Shaping a nanobody against a Clostridium STAS-like protein

The starting design is a nanobody modelled against a STAS-like domain-containing protein from Clostridium. Every structure and effect described here is a computed prediction, untested by experiment.

The target sequence, possibly one domain of the protein: MEIMISDILQSDSAVSVNQGDVVYKQLFSEINLIKSQNTKEDIIIHFDNITDLTTAFLNNSIAKLFLNFDQEYLLSHLKFQGFTNKTHINLLKLSLSNAIIFTQSKEVN

The starting nanobody: QVQLVESGGGLVQAGGSLRLSCAASGRTGDINFMGWFRQAPGKEREFVAVVYVVDGSTDYAHSVKGRFTISRDNAKNTVYLQMNSLKPEDTAVYYCAVLLMDEEGKVRLYWGQGTQVTVSS

The predicted pose of the binder on its target:
Amino acid sequence: MEIMISDILQSDSAVSVNQGDVVYKQLFSEINLIKSQNTKEDIIIHFDNITDLTTAFLNNSIAKLFLNFDQEYLLSHLKFQGFTNKTHINLLKLSLSNAIIFTQSKEVN
Amino acid sequence: QVQLVESGGGLVQAGGSLRLSCAASGRTGDINFMGWFRQAPGKEREFVAVVYVVDGSTDYAHSVKGRFTISRDNAKNTVYLQMNSLKPEDTAVYYCAVLLMDEEGKVRLYWGQGTQVTVSS
């Protein structure tokens, strides 16, 4: 399964919380479909053609998946490719790290 | 494949100090964070401290803030946890954790085998 963020948004900018929600809803639907089929299919999320990227977008799109899906499942199936620059990779790394730390301890107590 | 080796655990009296270390070896790739979690007997694993590789920023569980300090040696892919003012409640197995992204864009979480910290009253 390959998902192009710029195609979902019809934009080269992924900066707002609302844009994050649009991408999140599509990812949520696709992951549930793949999970219901019990397949080993990877979900490759492409950042190709994205020139503007923010943590506001990332937190409300990709990182939010960790609130609704098992972390082991997400880590075993998600791949991120097509970045236009290293600053964008670092924004994703920060957003994912925060989400994973939260999920690794959210069931404590 | 990445291997994590924790060291520095042991028995200490309340109010004492310990320093844990965790060395990452193998194909460490592009590390996102290095951190520490702990698990006491009969309890769920809980977050302790993290350092983010991209900017060196840190975060701490509320229960250890002001007493514990995390730091990293970039040249050695080694993370340290300085634990001061130890309390019996800090007794747990401490696990090193590393999050990284591989060349295919897959995110991987690695765990050490753990090191025991016992704080006597």
């Amino acid at each position: 399964m390959e998902i192009m963020i710029s195609d979902i948004l019809q934009s080269d900018s992924a900066v707002s919380v609302n844009q994050g929600d649009v991408v999140y809803k599509q990812l949520f639907s696709e992951i549930n479909l793949i999970k219901s089929q019990n397949t080993k299919e990877d979900i490759i999320i492409h950042f190709d053609n994205i020139t503007d990227l923010t943590t506001a977008f990332l937190n409300n799109s990709i990182a939010k998946l960790f609130l609704n899906f098992d972390q082991e499942y997400l880590l075993s199936h998600l791949k991120f490719q097509g970045f236009t620059n290293k600053t964008h990779i670092n924004l994703l790394k920060l957003s994912l790290s925060n989400a994973i730390i939260f999920t690794q301890s959210k069931e404590v107590n | 494949q990445v291997q994590l080796v924790e060291s520095g655990g042991g028995l200490v009296q309340a109010g004492g100090s310990l320093r844990l270390s965790c060395a990452a070896s193998g194909r460490t790739g592009d590390i996102n964070f290095m951190g520490w979690f702990r698990q006491a007997p009969g309890k769920e694993r809980e977050f302790v401290a993290v350092v983010y590789v991209v900017d060196g920023s840190t975060d701490y569980a509320h229960s250890v803030k002001g007493r514990f300090t995390i730091s990293r040696d970039n040249a050695k892919n080694t993370v340290y946890l300085q634990m001061n003012s130890l309390k019996p409640e800090d007794t747990a197995v401490y696990y090193c954790a590393v999050l990284l992204m591989d060349e295919e864009g897959k995110v991987r979480l690695y765990w050490g085998q753990g090191t025991q910290v016992t704080v006597s009253s």

Numbering runs sequentially along each chain, without an antibody scheme. The binder's CDR1 and CDR2 lie along a target helix, with D30 and N32 at target K93, and F33, V50 and Y52 gathered around target I101. Framework residues meet target Q104 further along, while CDR3 reaches a target strand at K79, F80 and Q81. Each candidate makes one substitution in the template, the best design so far, and is compared with it.

What does V54→D do in CDR2? Computed binding goes down, and the template stays. Aspartate touches target N90 just as valine does, but it gains no salt bridge, and binder L99 loses contact with target I100. A charge brought to the interface without a partner may cost more in lost hydration than it returns.

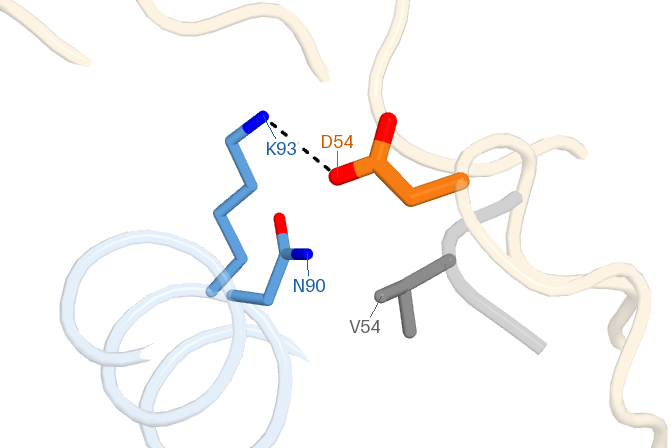
V54→D near target N90 and K93, with the old side chain gray, the new one orange and target residues blue. The close-ups each come from a single predicted structure, whose polar contacts are dashed; the discussion ignores those that don't recur across predictions.

How does N32→R fare in CDR1? It ranks far lower and is dropped. Asparagine rests against target K93, whereas the arginine variant cannot be placed reliably on the target. A long, positive side chain beside a lysine is a plausible source of trouble, though there are no dependable new contacts to confirm it.

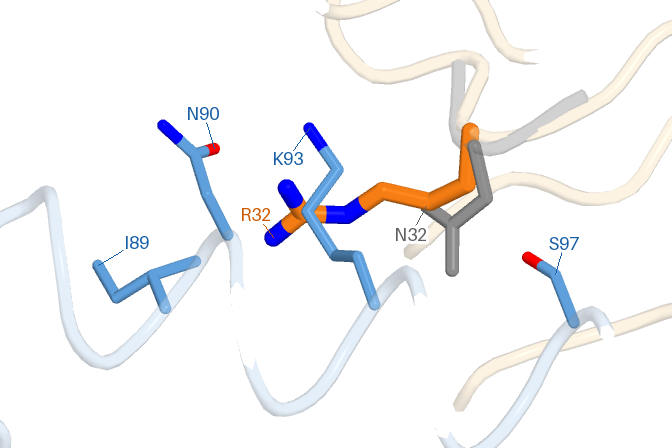
N32→R laid onto the earlier design's pose, with target I89, N90, K93 and S97.

And M101→H, in CDR3? Predicted affinity is much lower, so methionine stays. It only grazes target F80, L92 and K93, yet with histidine the binding pose becomes uncertain. Perhaps a rigid, polar ring suits these largely nonpolar surroundings poorly, or methionine helps shape the loop. A lightly touching residue is not necessarily free to change.

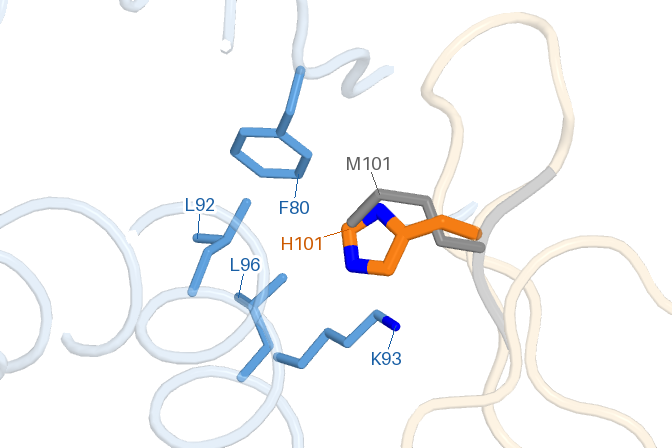
M101→H with target F80, L92, K93 and L96.

What happens with N32→F? Computed binding goes up, and this candidate becomes the template. Phenylalanine keeps asparagine's contact with target K93 and also reaches L96, while binder V54 picks up target L94. Lysine has a long hydrocarbon stem beneath its charge, so K93 and L96 together offer a nonpolar surface that the ring probably covers better than a small amide can.

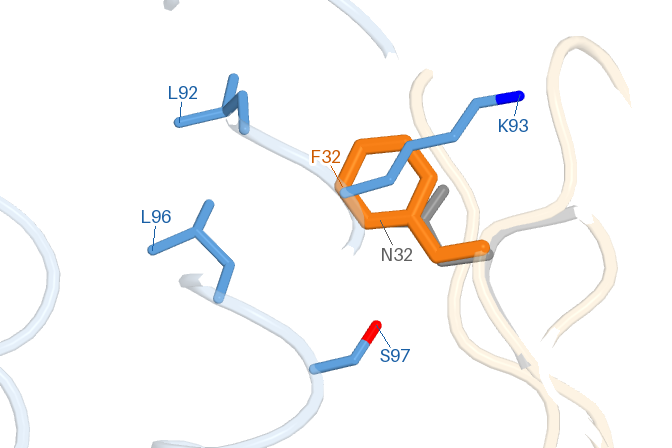
N32→F with target L92, K93, L96 and S97.

Does K106→R in the binder's CDR3 make a difference? It is predicted to be neutral, and lysine is kept. Both side chains hydrogen-bond to the backbone of target S76. Arginine adds a salt bridge with target D42 and leans on K79 in place of S76, which brings two positive charges close together. Attraction and repulsion may roughly cancel.

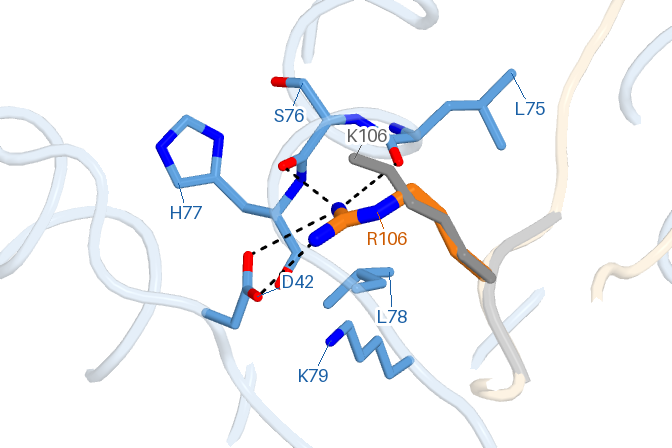
Binder K106→R with target D42, S76, K79 and their neighbours.

What about F32→D in CDR1? This is predicted to weaken binding, so phenylalanine remains. Aspartate still touches target K93 and forms a salt bridge with it, but gives up L96. Of the four side chains seen here, the aromatic one does best, which suggests that covering nonpolar surface is worth more than pairing with the lysine's charge.

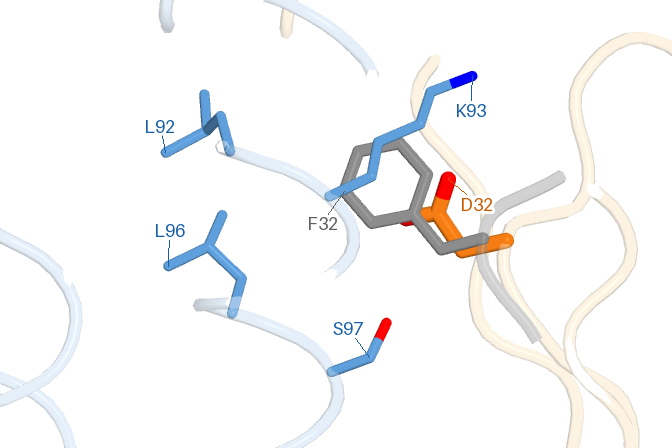
F32→D with target L92, K93, L96 and S97.

One position earlier, what comes of I31→V? Predicted affinity is about the same, and the template is unchanged. Isoleucine and valine both merely brush target K93. The two are branched and nonpolar, and the carbon that separates them apparently does little for the interface.

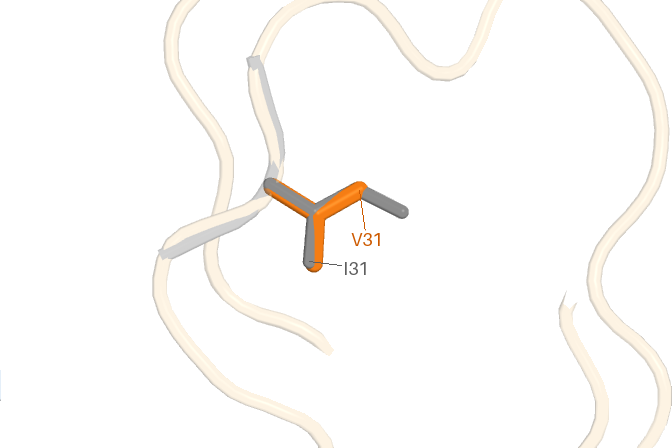
I31→V, with no target residue close enough to be drawn.

How does the design respond to V53→G in CDR2? It ranks higher and becomes the template, now carrying both F32 and G53. Neither valine nor glycine holds a lasting contact with the target, and binder V54 even loses its contact with target L94, so the contacts do not explain the gain. Glycine allows backbone angles that valine resists and might let the loop settle more comfortably, but that is conjecture.

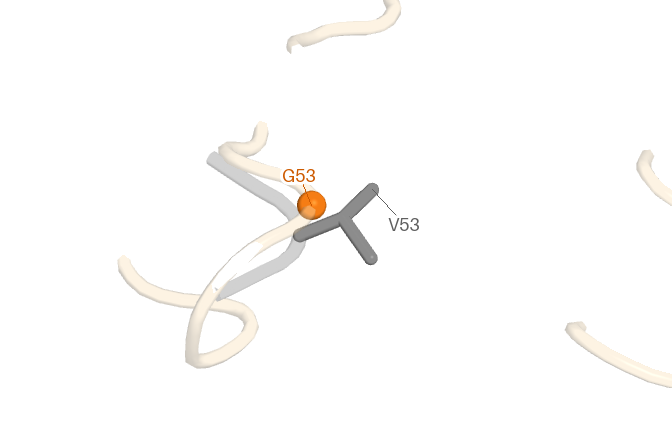
V53→G, with no target residue close enough to be drawn.

Where does V107→L in CDR3 leave things? Computed binding is essentially unchanged, and valine stays. Valine lies against target L75 and F80, and leucine keeps both while reaching F66. Binder F32 also gains target L92, and binder L109 gains target L75. This hydrophobic patch seems to accept either side chain, and the added contacts bring no clear advantage.

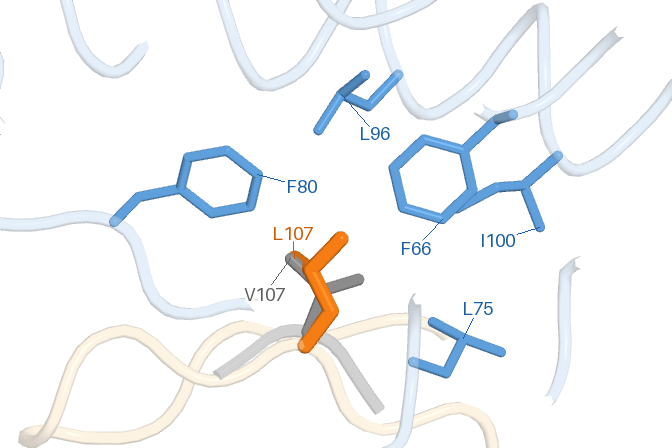
V107→L with target F66, L75, F80, L96 and I100.

What follows from G105→V in the same loop? It is predicted to be deleterious and is set aside. Glycine makes a backbone-to-backbone hydrogen bond with target F80. Valine preserves it and adds contact with target K79, F80 and Q81, but neighbouring binder E104 loses its salt bridge to K79 and its backbone hydrogen bond to Q81. Gains elsewhere, including a salt bridge from binder K106 to target D42, evidently fail to compensate. The branched side chain probably disturbs the loop's fit along the strand.

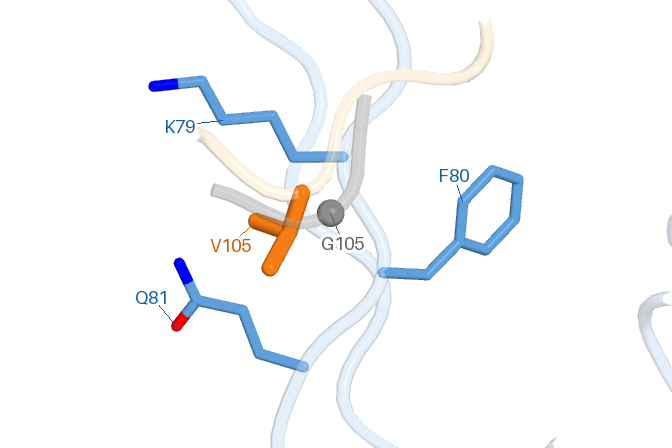
G105→V with target K79, F80 and Q81.

What is the effect of L99→A, also in CDR3? The candidate ranks about level with the template, which is retained. Leucine touches target I100, while alanine makes no persistent contact. However, binder L109 moves onto I100, and binder I31 gains a backbone hydrogen bond to target K93. These adjustments may make up for the smaller side chain.

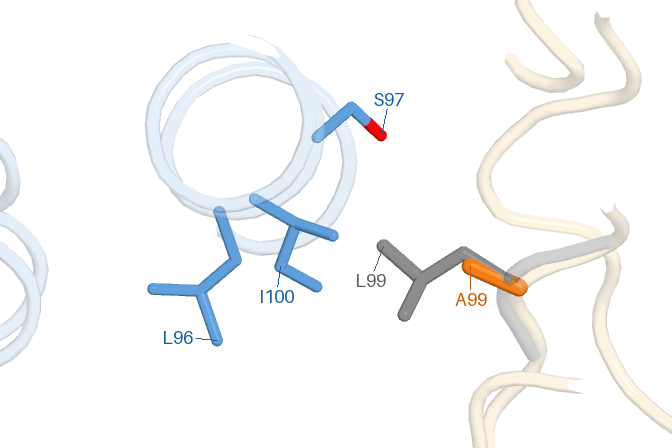
L99→A with target L96, S97 and I100.

How does G105→I compare with the template? Computed binding goes down sharply, and glycine is kept. Isoleucine touches target F80 and Q81, but glycine's backbone hydrogen bond with F80 disappears. As with valine, binder E104 loses its links to target K79 and Q81, while binder K106 gains target D42. The larger branched residue seems to disrupt the strand pairing further, which would explain the heavier penalty.

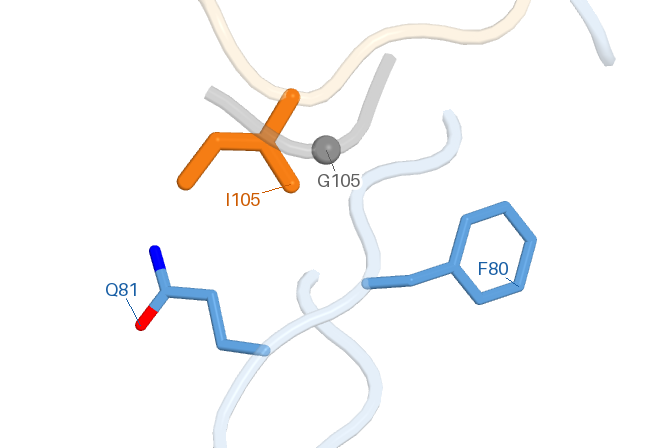
G105→I with target F80 and Q81.

Back in CDR1, what does D30→E bring? It is predicted to be neutral, so aspartate remains. Aspartate lies against target K93 and forms a salt bridge with it. The longer glutamate bridges to both K86 and K93 but no longer lies as snugly against K93, and binder F32 gains target L92. Salt bridges between flexible surface side chains often add little, and either acid appears to serve.

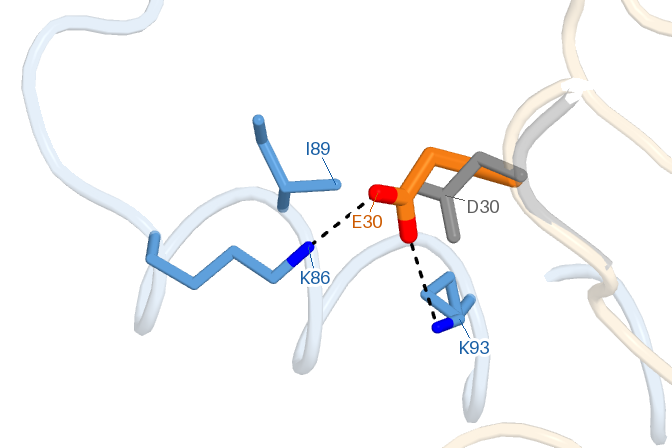
D30→E with target K86, I89 and K93.

What of L109→P, near the end of CDR3? Predicted affinity is far lower, and leucine stays. Leucine rests on target Q104, whereas proline touches target L75 instead, and binder E44 loses contact with target K106. Proline restricts the backbone and lacks an amide hydrogen, so it may distort the base of the loop as well as abandon Q104.

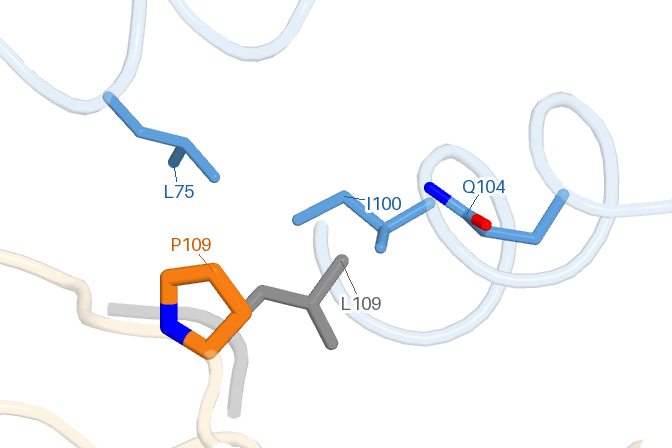
L109→P with target L75, I100 and Q104.

How does V50→L play out in CDR2? It ranks lower and is not carried forward. Both residues touch target I101, and binder F47 even gains a backbone hydrogen bond to target S105, so the contacts give no clear cause. With several binder side chains already surrounding I101, the longer leucine may crowd the space.

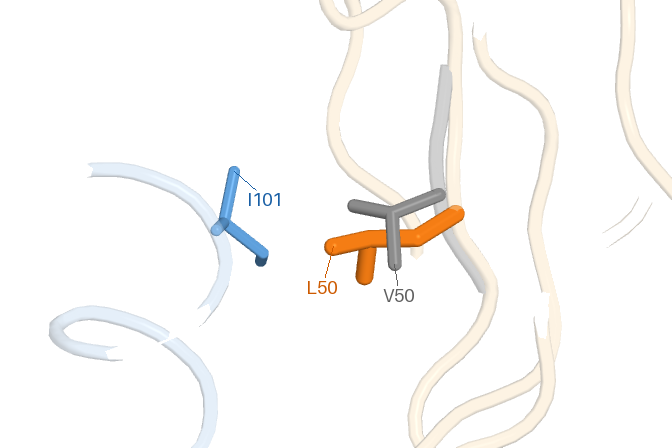
V50→L with target I101.

What does F33→Y change in CDR1? Computed binding goes down, leaving the template in place. Phenylalanine here spans target S97, I100 and I101. Tyrosine keeps S97 and I101 but loses I100, and its hydroxyl finds no hydrogen bond with the target. New contacts from binder E44 to target V108 and from binder F47 to target S105 do not offset this. The polar tip may shift the ring off a nonpolar patch.

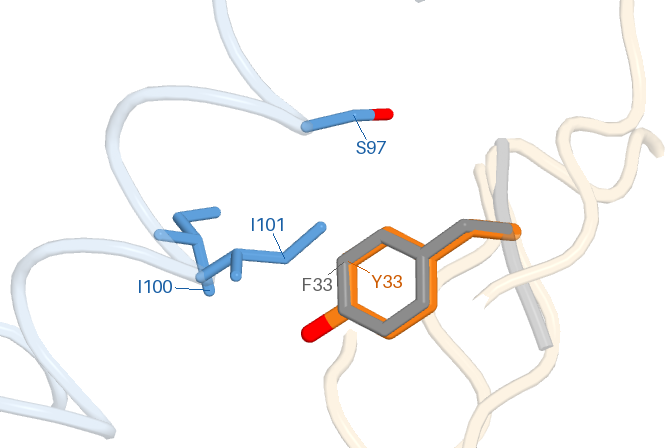
F33→Y with target S97, I100 and I101.

And F33→M at the same position? It is predicted to weaken binding, so phenylalanine is retained. Methionine also holds target S97 and I101 while losing I100, although binder L99 picks up target S97 and binder F47 bonds to target S105. Since an aromatic and a flexible nonpolar replacement both lose the same contact, phenylalanine's particular shape probably matters.

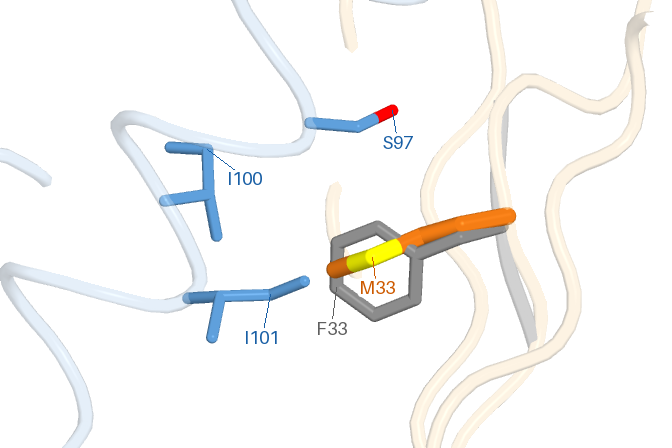
F33→M with target S97, I100 and I101.

The best design overall carries N32→F and V53→G. It ranks far higher than the starting design, and its interface is predicted with confidence.

Its sequence: QVQLVESGGGLVQAGGSLRLSCAASGRTGDIFFMGWFRQAPGKEREFVAVVYGVDGSTDYAHSVKGRFTISRDNAKNTVYLQMNSLKPEDTAVYYCAVLLMDEEGKVRLYWGQGTQVTVSS

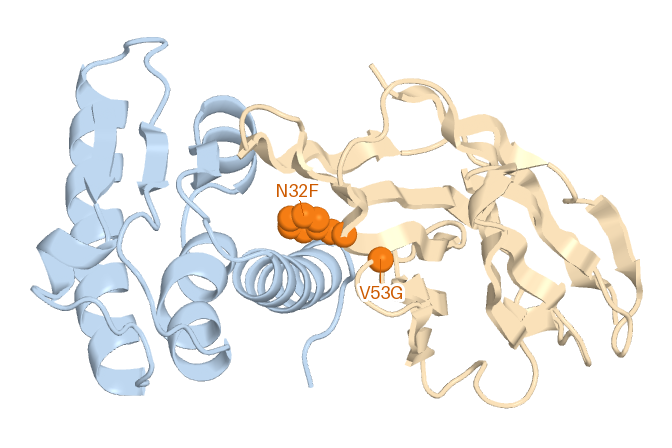
The whole final complex, with the target pale blue, the binder pale orange and the side chains that differ from the start as orange spheres.

What, then, does this target want from a binder? Along its helix, the predictions favor well-fitted nonpolar side chains: phenylalanine at binder position 32 over target K93 and L96, phenylalanine at 33 across target S97, I100 and I101, and a compact valine at 50 against I101. Either acid at binder position 30 can pair with target K93. Binder Y52, which hydrogen-bonds to target N98, and framework residues F37, R45, F47 and W111 around target I101 and Q104 also carry the modelled interface, though no candidate varies them.

At the target's strand, the predictions favor glycine at binder position 105, with its backbone bonded to target F80 and its neighbour E104 paired with target K79. Valine or leucine at binder position 107 covers target L75 and F80, and leucine at 109 meets target Q104. They also favor keeping binder M101 and placing glycine at 53, for reasons the contacts leave open.

In the binder, they argue against charged residues at 32, aspartate at 54, tyrosine or methionine at 33, leucine at 50, histidine at 101, branched side chains at 105 and proline at 109. An extra salt bridge or contact is not enough by itself to raise predicted affinity, particularly when it displaces an existing one.